Side-chain swaps in a minibinder against a Stage 0 sporulation protein A homolog

The starting design was a helical minibinder of 67 residues with no reliably predicted position on its target, a Stage 0 sporulation protein A homolog from Eubacteriales. All structures and binding effects described here were computed, not measured.

Target sequence: MSKVLLINDCKFESMVMRDILDEMGYDVEIANEFEAVEKTKYSYPDIVIANLIMKSVLGDELLQKIKNNNRKIRCILSSNNPIQLNDFKDKNVDAVIHTPINRDELSAALKNNIESAELQEIKFKFCPYCGGKLSGDFKFCPDCGHKLI

Starting design: QEDIYEKIIKEMRELMKELSKYDNKEVKKEFKRFFKWFIKLKNRGDDIDYALRYYKYFKDFIKKYLR

Modelled complex:
């Protein structure tokens, strides 16, 4: 049974993630951002999931410390923003997931880091008028309506 | 027939009005975070049946602060 350590300062998000992971058969433990590094030394989790933006700690920096202490731990970064794994390659983050959680996305992140590397070829362009992210070929920006071609 | 999630959104808006009668900043903040989370899930249009479990839990959480 794989052990997961959850680190998120949002109470309901922690509960949602715990419930989903429990249903998937994981052994789940919750830690706050201040005790997290220390707790990985006692609990020996297989996986750590940390939220990117917390009150006092950035999740990518936290995961970097954890990964530096034990490279066997799979480190997953979560966010309600559209982050990409490539933005954190220098932090040794193994996967990114987005909230609200999709069970398929979560399952893929938990089991296989190779697949996230393969999926990275969504080419993002940015609207020159509003900076909005474009995930396809649009005639008009879906965010601001400016004609792009 | 109206989508059950749209009914829940309407119910949450009424709960927010009731919460505004109380001076509890923490509960209001948790409610707003949950409301945004639920709306994003609905807008995404997939796999939101699990959200119903958390709406029930969230209502129980809120009842502590409503009379």
């Amino acid at each position: 049974m794989s052990k997961v350590l959850l680190i998120n300062d949002c109470k309901f998000e922690s509960m949602v993630m715990r419930d989903i992971l429990d249903e998937m058969g994981y052994d789940v433990e919750i830690a706050n951002e201040f005790e997290a590094v220390e707790k990985t030394k006692y609990s020996y989790p297989d996986i750590v999931i940390a939220n990117l933006i917390m009150k006092s700690v950035l999740g990518d920096e936290l995961l970097q410390k954890i990964k530096n202490n034990n490279r066997k731990i799979r480190c997953i970064l979560s966010s309600n923003n559209p982050i990409q794994l490539n933005d954190f390659k220098d932090k040794n983050v193994d996967a990114v997931i987005h909230t609200p959680i999709n069970r398929d996305e979560l399952s893929a992140a938990l089991k296989n880091n190779i697949e996230s590397a393969e999926l990275q070829e969504i080419k993002f362009k940015f609207c020159p008028y509003c900076g909005g992210k474009l995930s396809g070929d649009f005639k008009f920006c879906p965010d601001c309506g400016h004609k792009l071609i | 027939q109206e989508d059950i999630y749209e009914k829940i959104i309407k119910e949450m808006r009424e709960l927010m009005k009731e919460l505004s009668k109380y001076d509890n900043k923490e509960v209001k903040k948790e409610f707003k975070r949950f409301f945004k989370w639920f709306i994003k899930l609905k807008n995404r249009g997939d796999d939101i049946d699990y959200a119903l479990r958390y709406y029930k839990y969230f209502k129980d959480f809120i009842k502590k602060y409503l009379r």

Each trial was compared with the parent sequence, the best design at that point. The first made the swaps R33K and K40I in binder helix 2, where neither old residue had an assignable partner. Model output showed essentially unaltered binding. The binder still lacked a defined position, and the swaps were dropped.

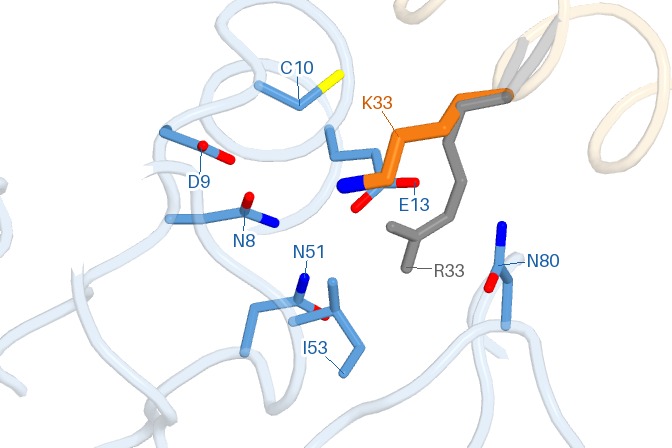
R33K near target Asp9, Glu13 and Asn80, with the old side chain gray, the new orange and the target blue. Throughout, dashed lines are the polar contacts of just the one model drawn; the discussion ignores those that don't recur across predictions.

Trial 2 introduced F34M and R44E into the same unplaced helix. The predicted outcome for engagement of the target was a loss. Removing a ring or reversing a charge may have been responsible, but no dependable structure could show this.

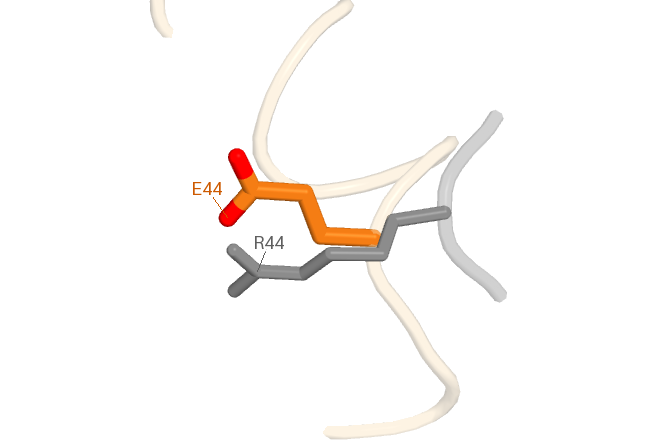
R44E, with no target residue close enough to be drawn.

Trial 3 paired I4E in helix 1 with R33K, again without known contacts. Computed binding was about the same, and the placement stayed uncertain.

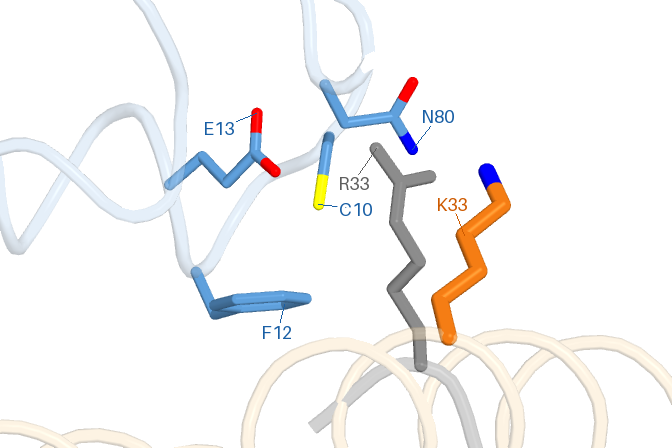
R33K near target Cys10, Phe12, Glu13 and Asn80.

Trial 4 combined D23E in a loop with W37F and K42R in helix 2 of the unplaced binder. The model returned little change in binding, and these conservative swaps left the pose unresolved.

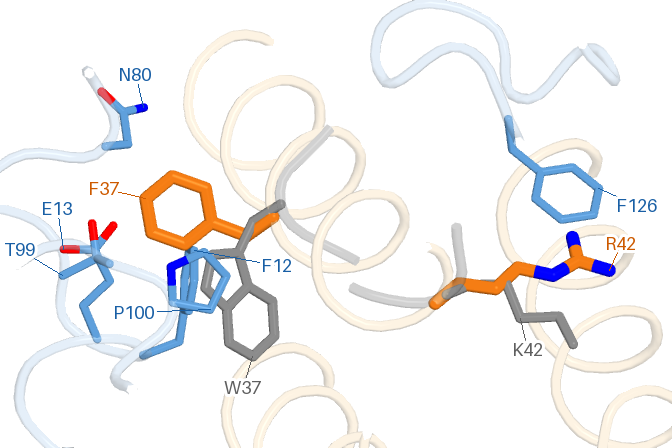
W37F and K42R with target Phe12, Pro100 and Phe126.

Trial 5 joined K42R to K7E in helix 1, replacing lysines without established partners. Predicted engagement improved, and this variant became the parent sequence. The binder now took a defined position, with its Arg42 against target Phe126. Its Glu7 made no lasting contact, yet K42R had not helped in trial 4, so the contacts did not fully explain the gain.

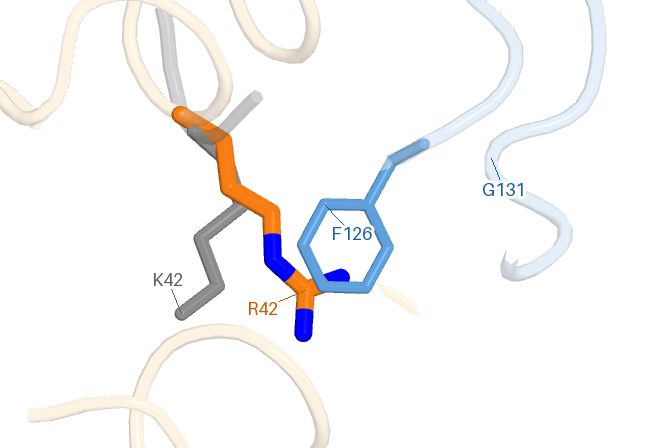
K42R with target Phe126 and Gly131.

Trial 6 tested K40A and Y54L. Binder Lys40 had hydrogen-bonded to the backbone of target Asn80 and lain against Pro100, while Tyr54 in helix 3 touched target Val16. Computed binding was weaker. The pose became uncertain, perhaps because the smaller side chains left these surfaces uncovered.

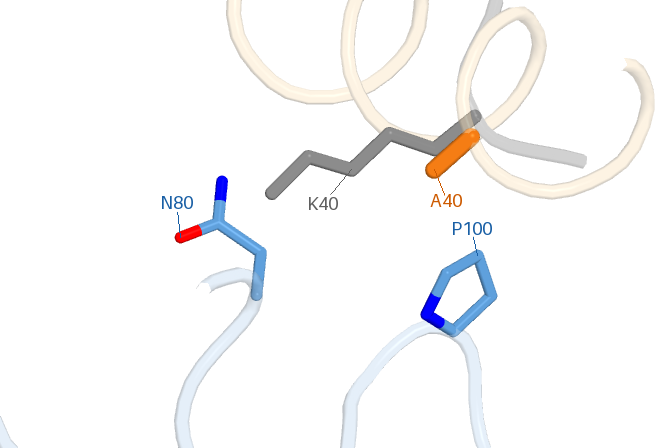
K40A with target Asn80 and Pro100.

Trial 7 made E30N, K40L and R44K. Binder Glu30 had grazed target Cys10 to Phe12, Lys40 had met Asn80 and Pro100, and Arg44 had hydrogen-bonded to the Pro100 and Ile101 backbone. Modelled binding was about level, so the parent sequence stayed. Leu40 contacted target Pro100, Phe124 and Pro128, and Lys44 traded the Ile101 bond for a salt bridge to target Glu105. Gains plausibly offset losses.

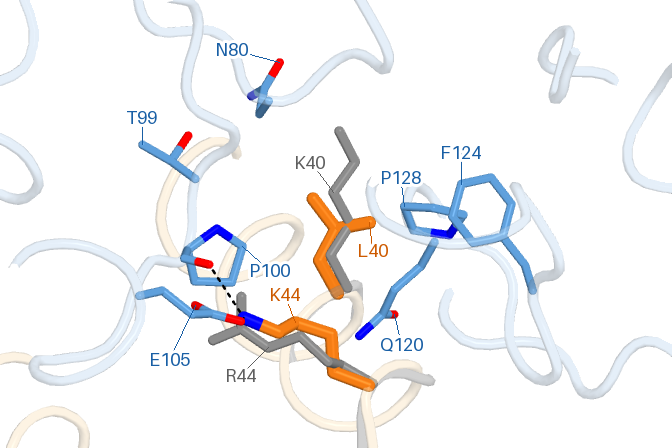
K40L and R44K with target Pro100, Glu105, Phe124 and Pro128.

Trial 8 comprised I39M, N43D and R44G. Binder Ile39 had rested on target Phe126, Pro128 and Gly131, while Asn43 bonded to the target backbone at Lys125 and Phe126, and Arg44 at Pro100 and Ile101. The predicted outcome was a large loss, with no reliable pose. Neither aspartate nor glycine has a side-chain hydrogen-bond donor, which may have released these backbone anchors.

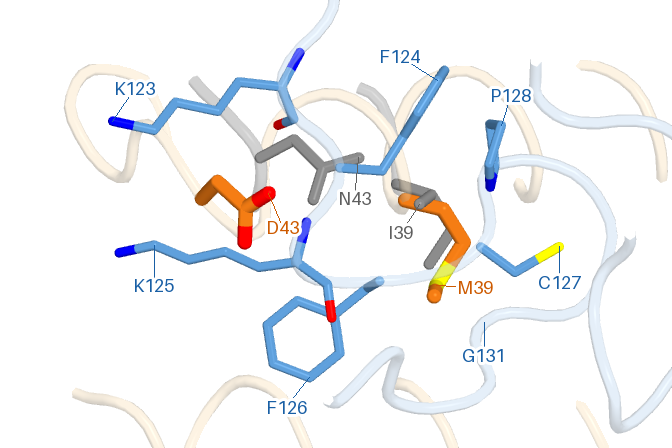
I39M and N43D with target Lys125, Phe126 and Pro128.

Trial 9 made F35L and R42V, where binder Phe35 had covered target Tyr129 to Gly131 and Arg42 had met Phe126. The calculation gave weaker binding and an uncertain placement. The shorter side chains possibly could not reach this target segment.

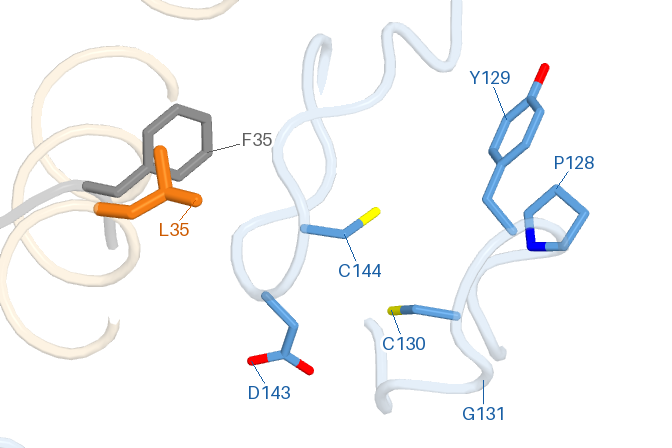
F35L with target Tyr129, Cys130 and Gly131.

Trial 10 introduced R33L and K36R. Binder Arg33 had formed a salt bridge with target Asp9 and touched Cys10, whereas Lys36 only brushed target Pro128 and Tyr129. Model output showed improved binding, and both swaps were kept. Leu33 lay on target Cys10 and Phe12, while Arg36 reached a later target segment, contacting Pro142 and pairing with Asp143. Binder Glu30 also gained a bond to the target Lys11 backbone. Nonpolar packing and arginine's longer reach may both have contributed.

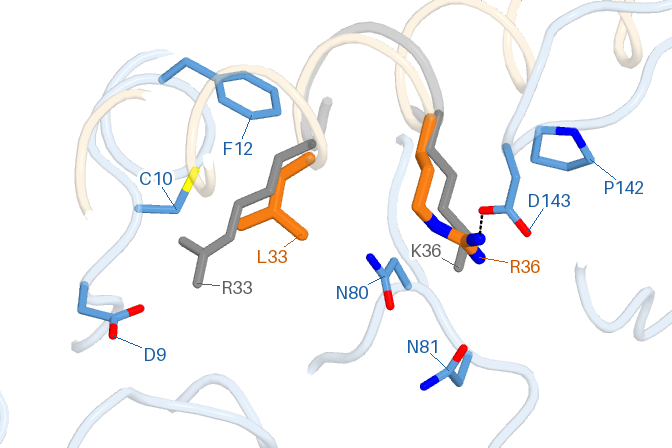
R33L and K36R with target Cys10, Phe12, Pro142 and Asp143.

Trial 11 tested L33K and W37F. Binder Leu33 had covered target Cys10 and Phe12, and Trp37 had contacted target Phe12, Val16 and Pro100. Predicted engagement declined. Lys33 kept only Cys10, and Phe37 met target Phe12, Glu13, Thr99 and Pro100. The binder shifted and its Glu30 lost its bonds to the target backbone, suggesting a looser hold around Phe12.

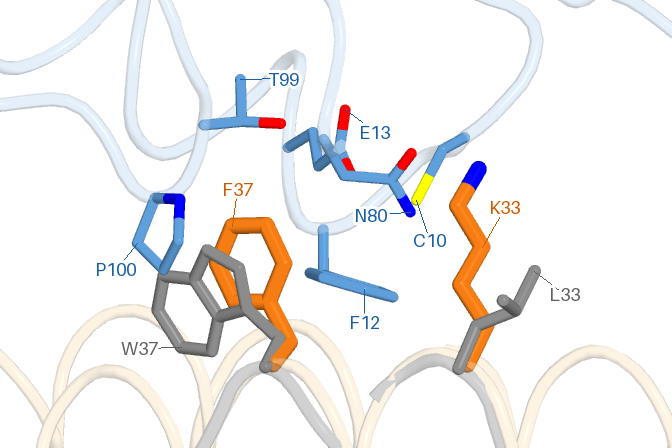
W37F and L33K with target Cys10, Phe12 and Pro100.

Trial 12 combined K40I and Y50Q. Binder Lys40 had bonded to target Asn80 and touched Pro100 and Pro142, while Tyr50 skimmed target Val16 and Ile20. Computed binding was much weaker. Ile40 retained only Pro100, and Gln50 scarcely reached Ile20. Despite some new contacts elsewhere, binder Glu30 and Tyr54 lost hydrogen bonds, so the cost was probably spread across the interface.

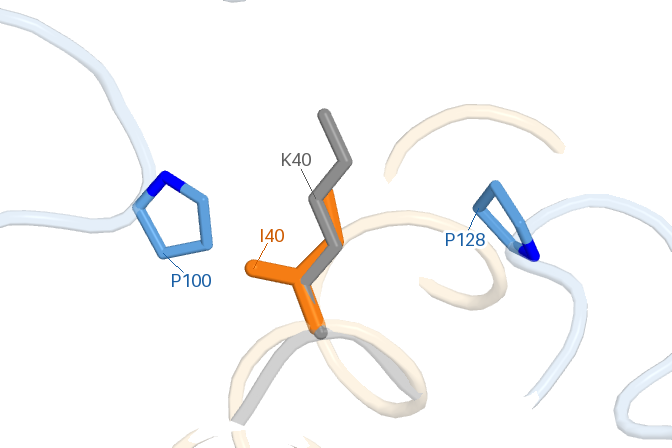
K40I with target Pro100 and Pro128.

Trial 13 made F34Y and R36Y, where binder Phe34 had met target Phe12 and Arg36 had engaged target Pro142 and Asp143. The model indicated severely impaired binding, without a dependable pose. Tyrosine at 36 could not form the salt bridge, and a hydroxyl at 34 may have suited the nonpolar contact poorly.

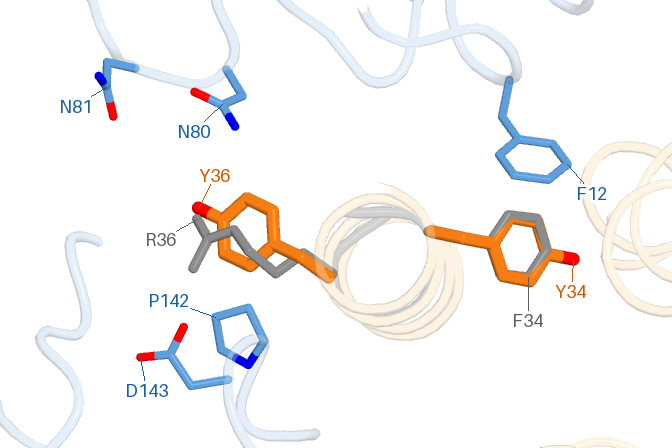
R36Y and F34Y with target Phe12, Pro142 and Asp143.

Trial 14 brought together F34L, W37F and K40I. Binder Phe34 had touched target Phe12, Trp37 had spanned Phe12, Val16 and Pro100, and Lys40 had met Asn80, Pro100 and Pro142. The predicted outcome was an improvement, giving a new parent sequence. Leu34 kept Phe12, Ile40 kept both prolines, and Phe37 sat among target Phe12, Glu13, Asn80, Thr99 and Pro100. Binder Tyr50 now lay on target Ile20 and bonded to the Ile101 backbone. Since W37F and K40I had each appeared in losing variants, the side chains probably fitted as a set.

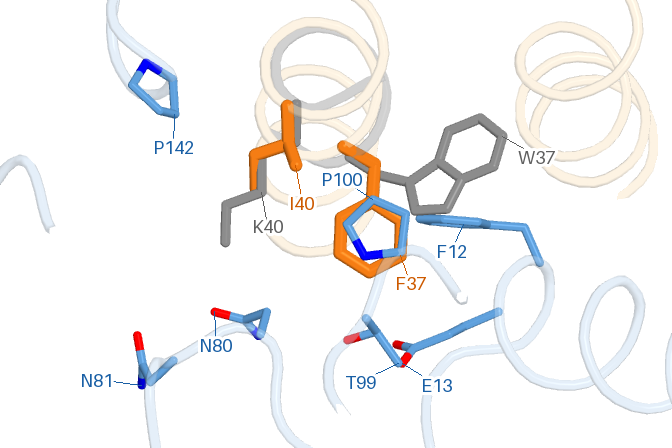
W37F and K40I with target Phe12, Asn80, Pro100 and Pro142.

Trial 15 tested L33K and Y50Q. Binder Leu33 had contacted target Cys10, Phe12 and Asn80, and Tyr50 had engaged target Ile20 and Ile101. Computed binding was essentially unaltered, and neither swap was kept. Lys33 lay against Phe12 and formed a salt bridge with target Glu13, while Gln50 preserved the Ile101 bond. This may explain why swaps seen in earlier losses were tolerated here.

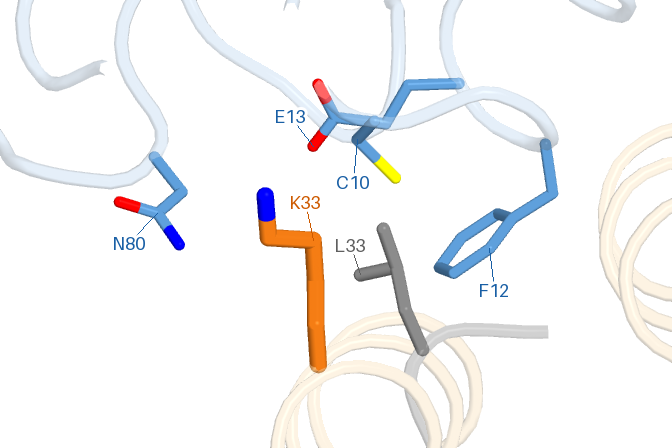
L33K with target Cys10, Phe12, Glu13 and Asn80.

Trial 16 made K29D and L41M. Binder Lys29 had paired with target Asp9, and Leu41 had touched target Pro100. Modelled binding hardly changed, and the parent sequence stood. Met41 kept the proline contact, while Asp29 had no stable partner, suggesting that the salt bridge was dispensable.

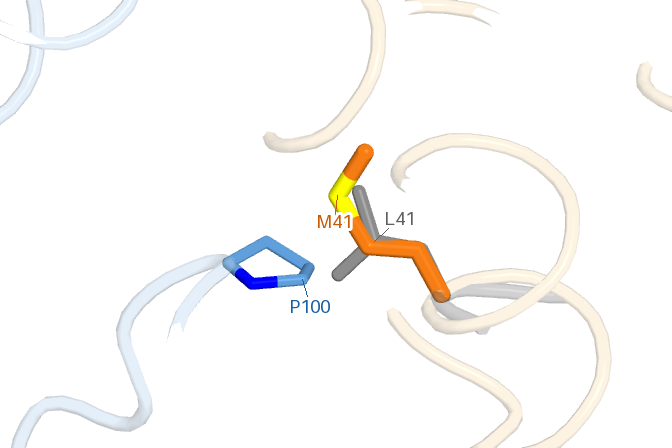
L41M with target Pro100.

Trial 17 introduced R42Y and N43V. Binder Arg42 had rested on target Phe140, while Asn43 touched target Phe138 and Phe140 and bonded to the Lys139 and Phe140 backbone. Predicted engagement fell sharply, and the pose became uncertain. Valine cannot make the amide's hydrogen bonds, a likely cause, although Tyr42 may also have interfered.

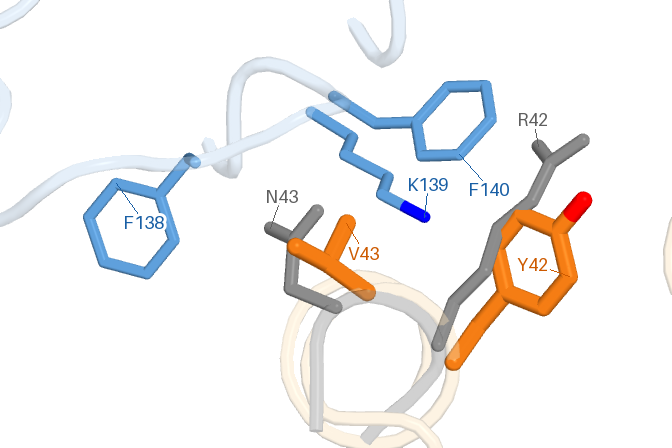
N43V and R42Y with target Phe138, Lys139 and Phe140.

Trial 18 paired K29M with L34Y, at positions that had contacted target Asp9 and Phe12, respectively. Computed binding was far weaker. Met29 found no steady partner, and although Tyr34 still met Phe12, binder Glu30 and Leu33 lost contacts. Because losing Lys29 had been tolerated in trial 16, the larger, more polar tyrosine was the likelier cause.

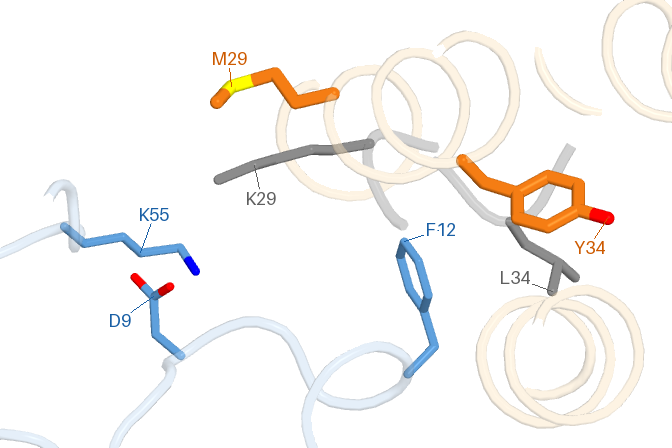
L34Y and K29M with target Asp9, Phe12 and Lys55.

The best design was therefore that of trial 14, carrying K7E, R33L, F34L, K36R, W37F, K40I and K42R. It had a confidently modelled interface and far better predicted binding than the start.

Final design: QEDIYEEIIKEMRELMKELSKYDNKEVKKEFKLLFRFFIILRNRGDDIDYALRYYKYFKDFIKKYLR

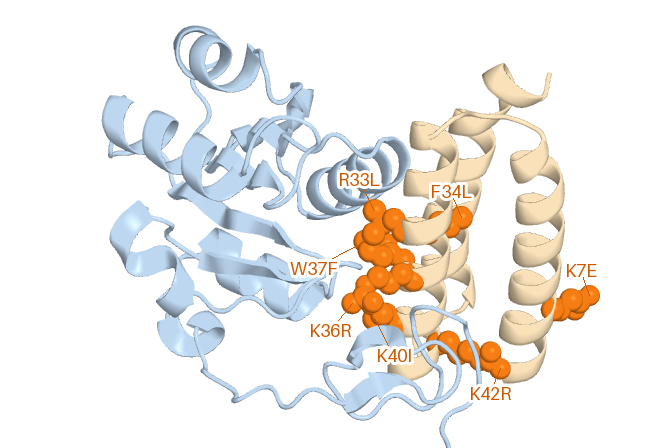
The final complex, with the target pale blue, the binder pale orange and side chains that differ from the start as orange spheres.

Overall, the predictions favored a nonpolar face on binder helix 2. Leu33, Leu34 and Phe37 gathered around target Phe12, and Phe37, Ile40 and Leu41 around target Pro100, while Phe35 and Ile39 covered the target loop from Phe140 to Gly145. Helix 3 added aromatic side chains, with Tyr54 and Tyr57 on target Phe12 and Val16. Around this core, the favored polar residues were Arg36, paired with target Asp143, and Glu30, Asn43 and Arg44, which bonded to the target backbone.

The predictions disfavored variants with tyrosine at binder position 34 or 36, without a hydrogen-bond donor at 43 or 44, or with side chains trimmed at 35 and 42 or at 40 and 54. Positions 29 and 41 tolerated some change, as did 33 and 50 in a variant that kept their contacts with target Phe12 and Ile101. Since every swap was tested alongside others, these preferences are inferences about combinations of side chains.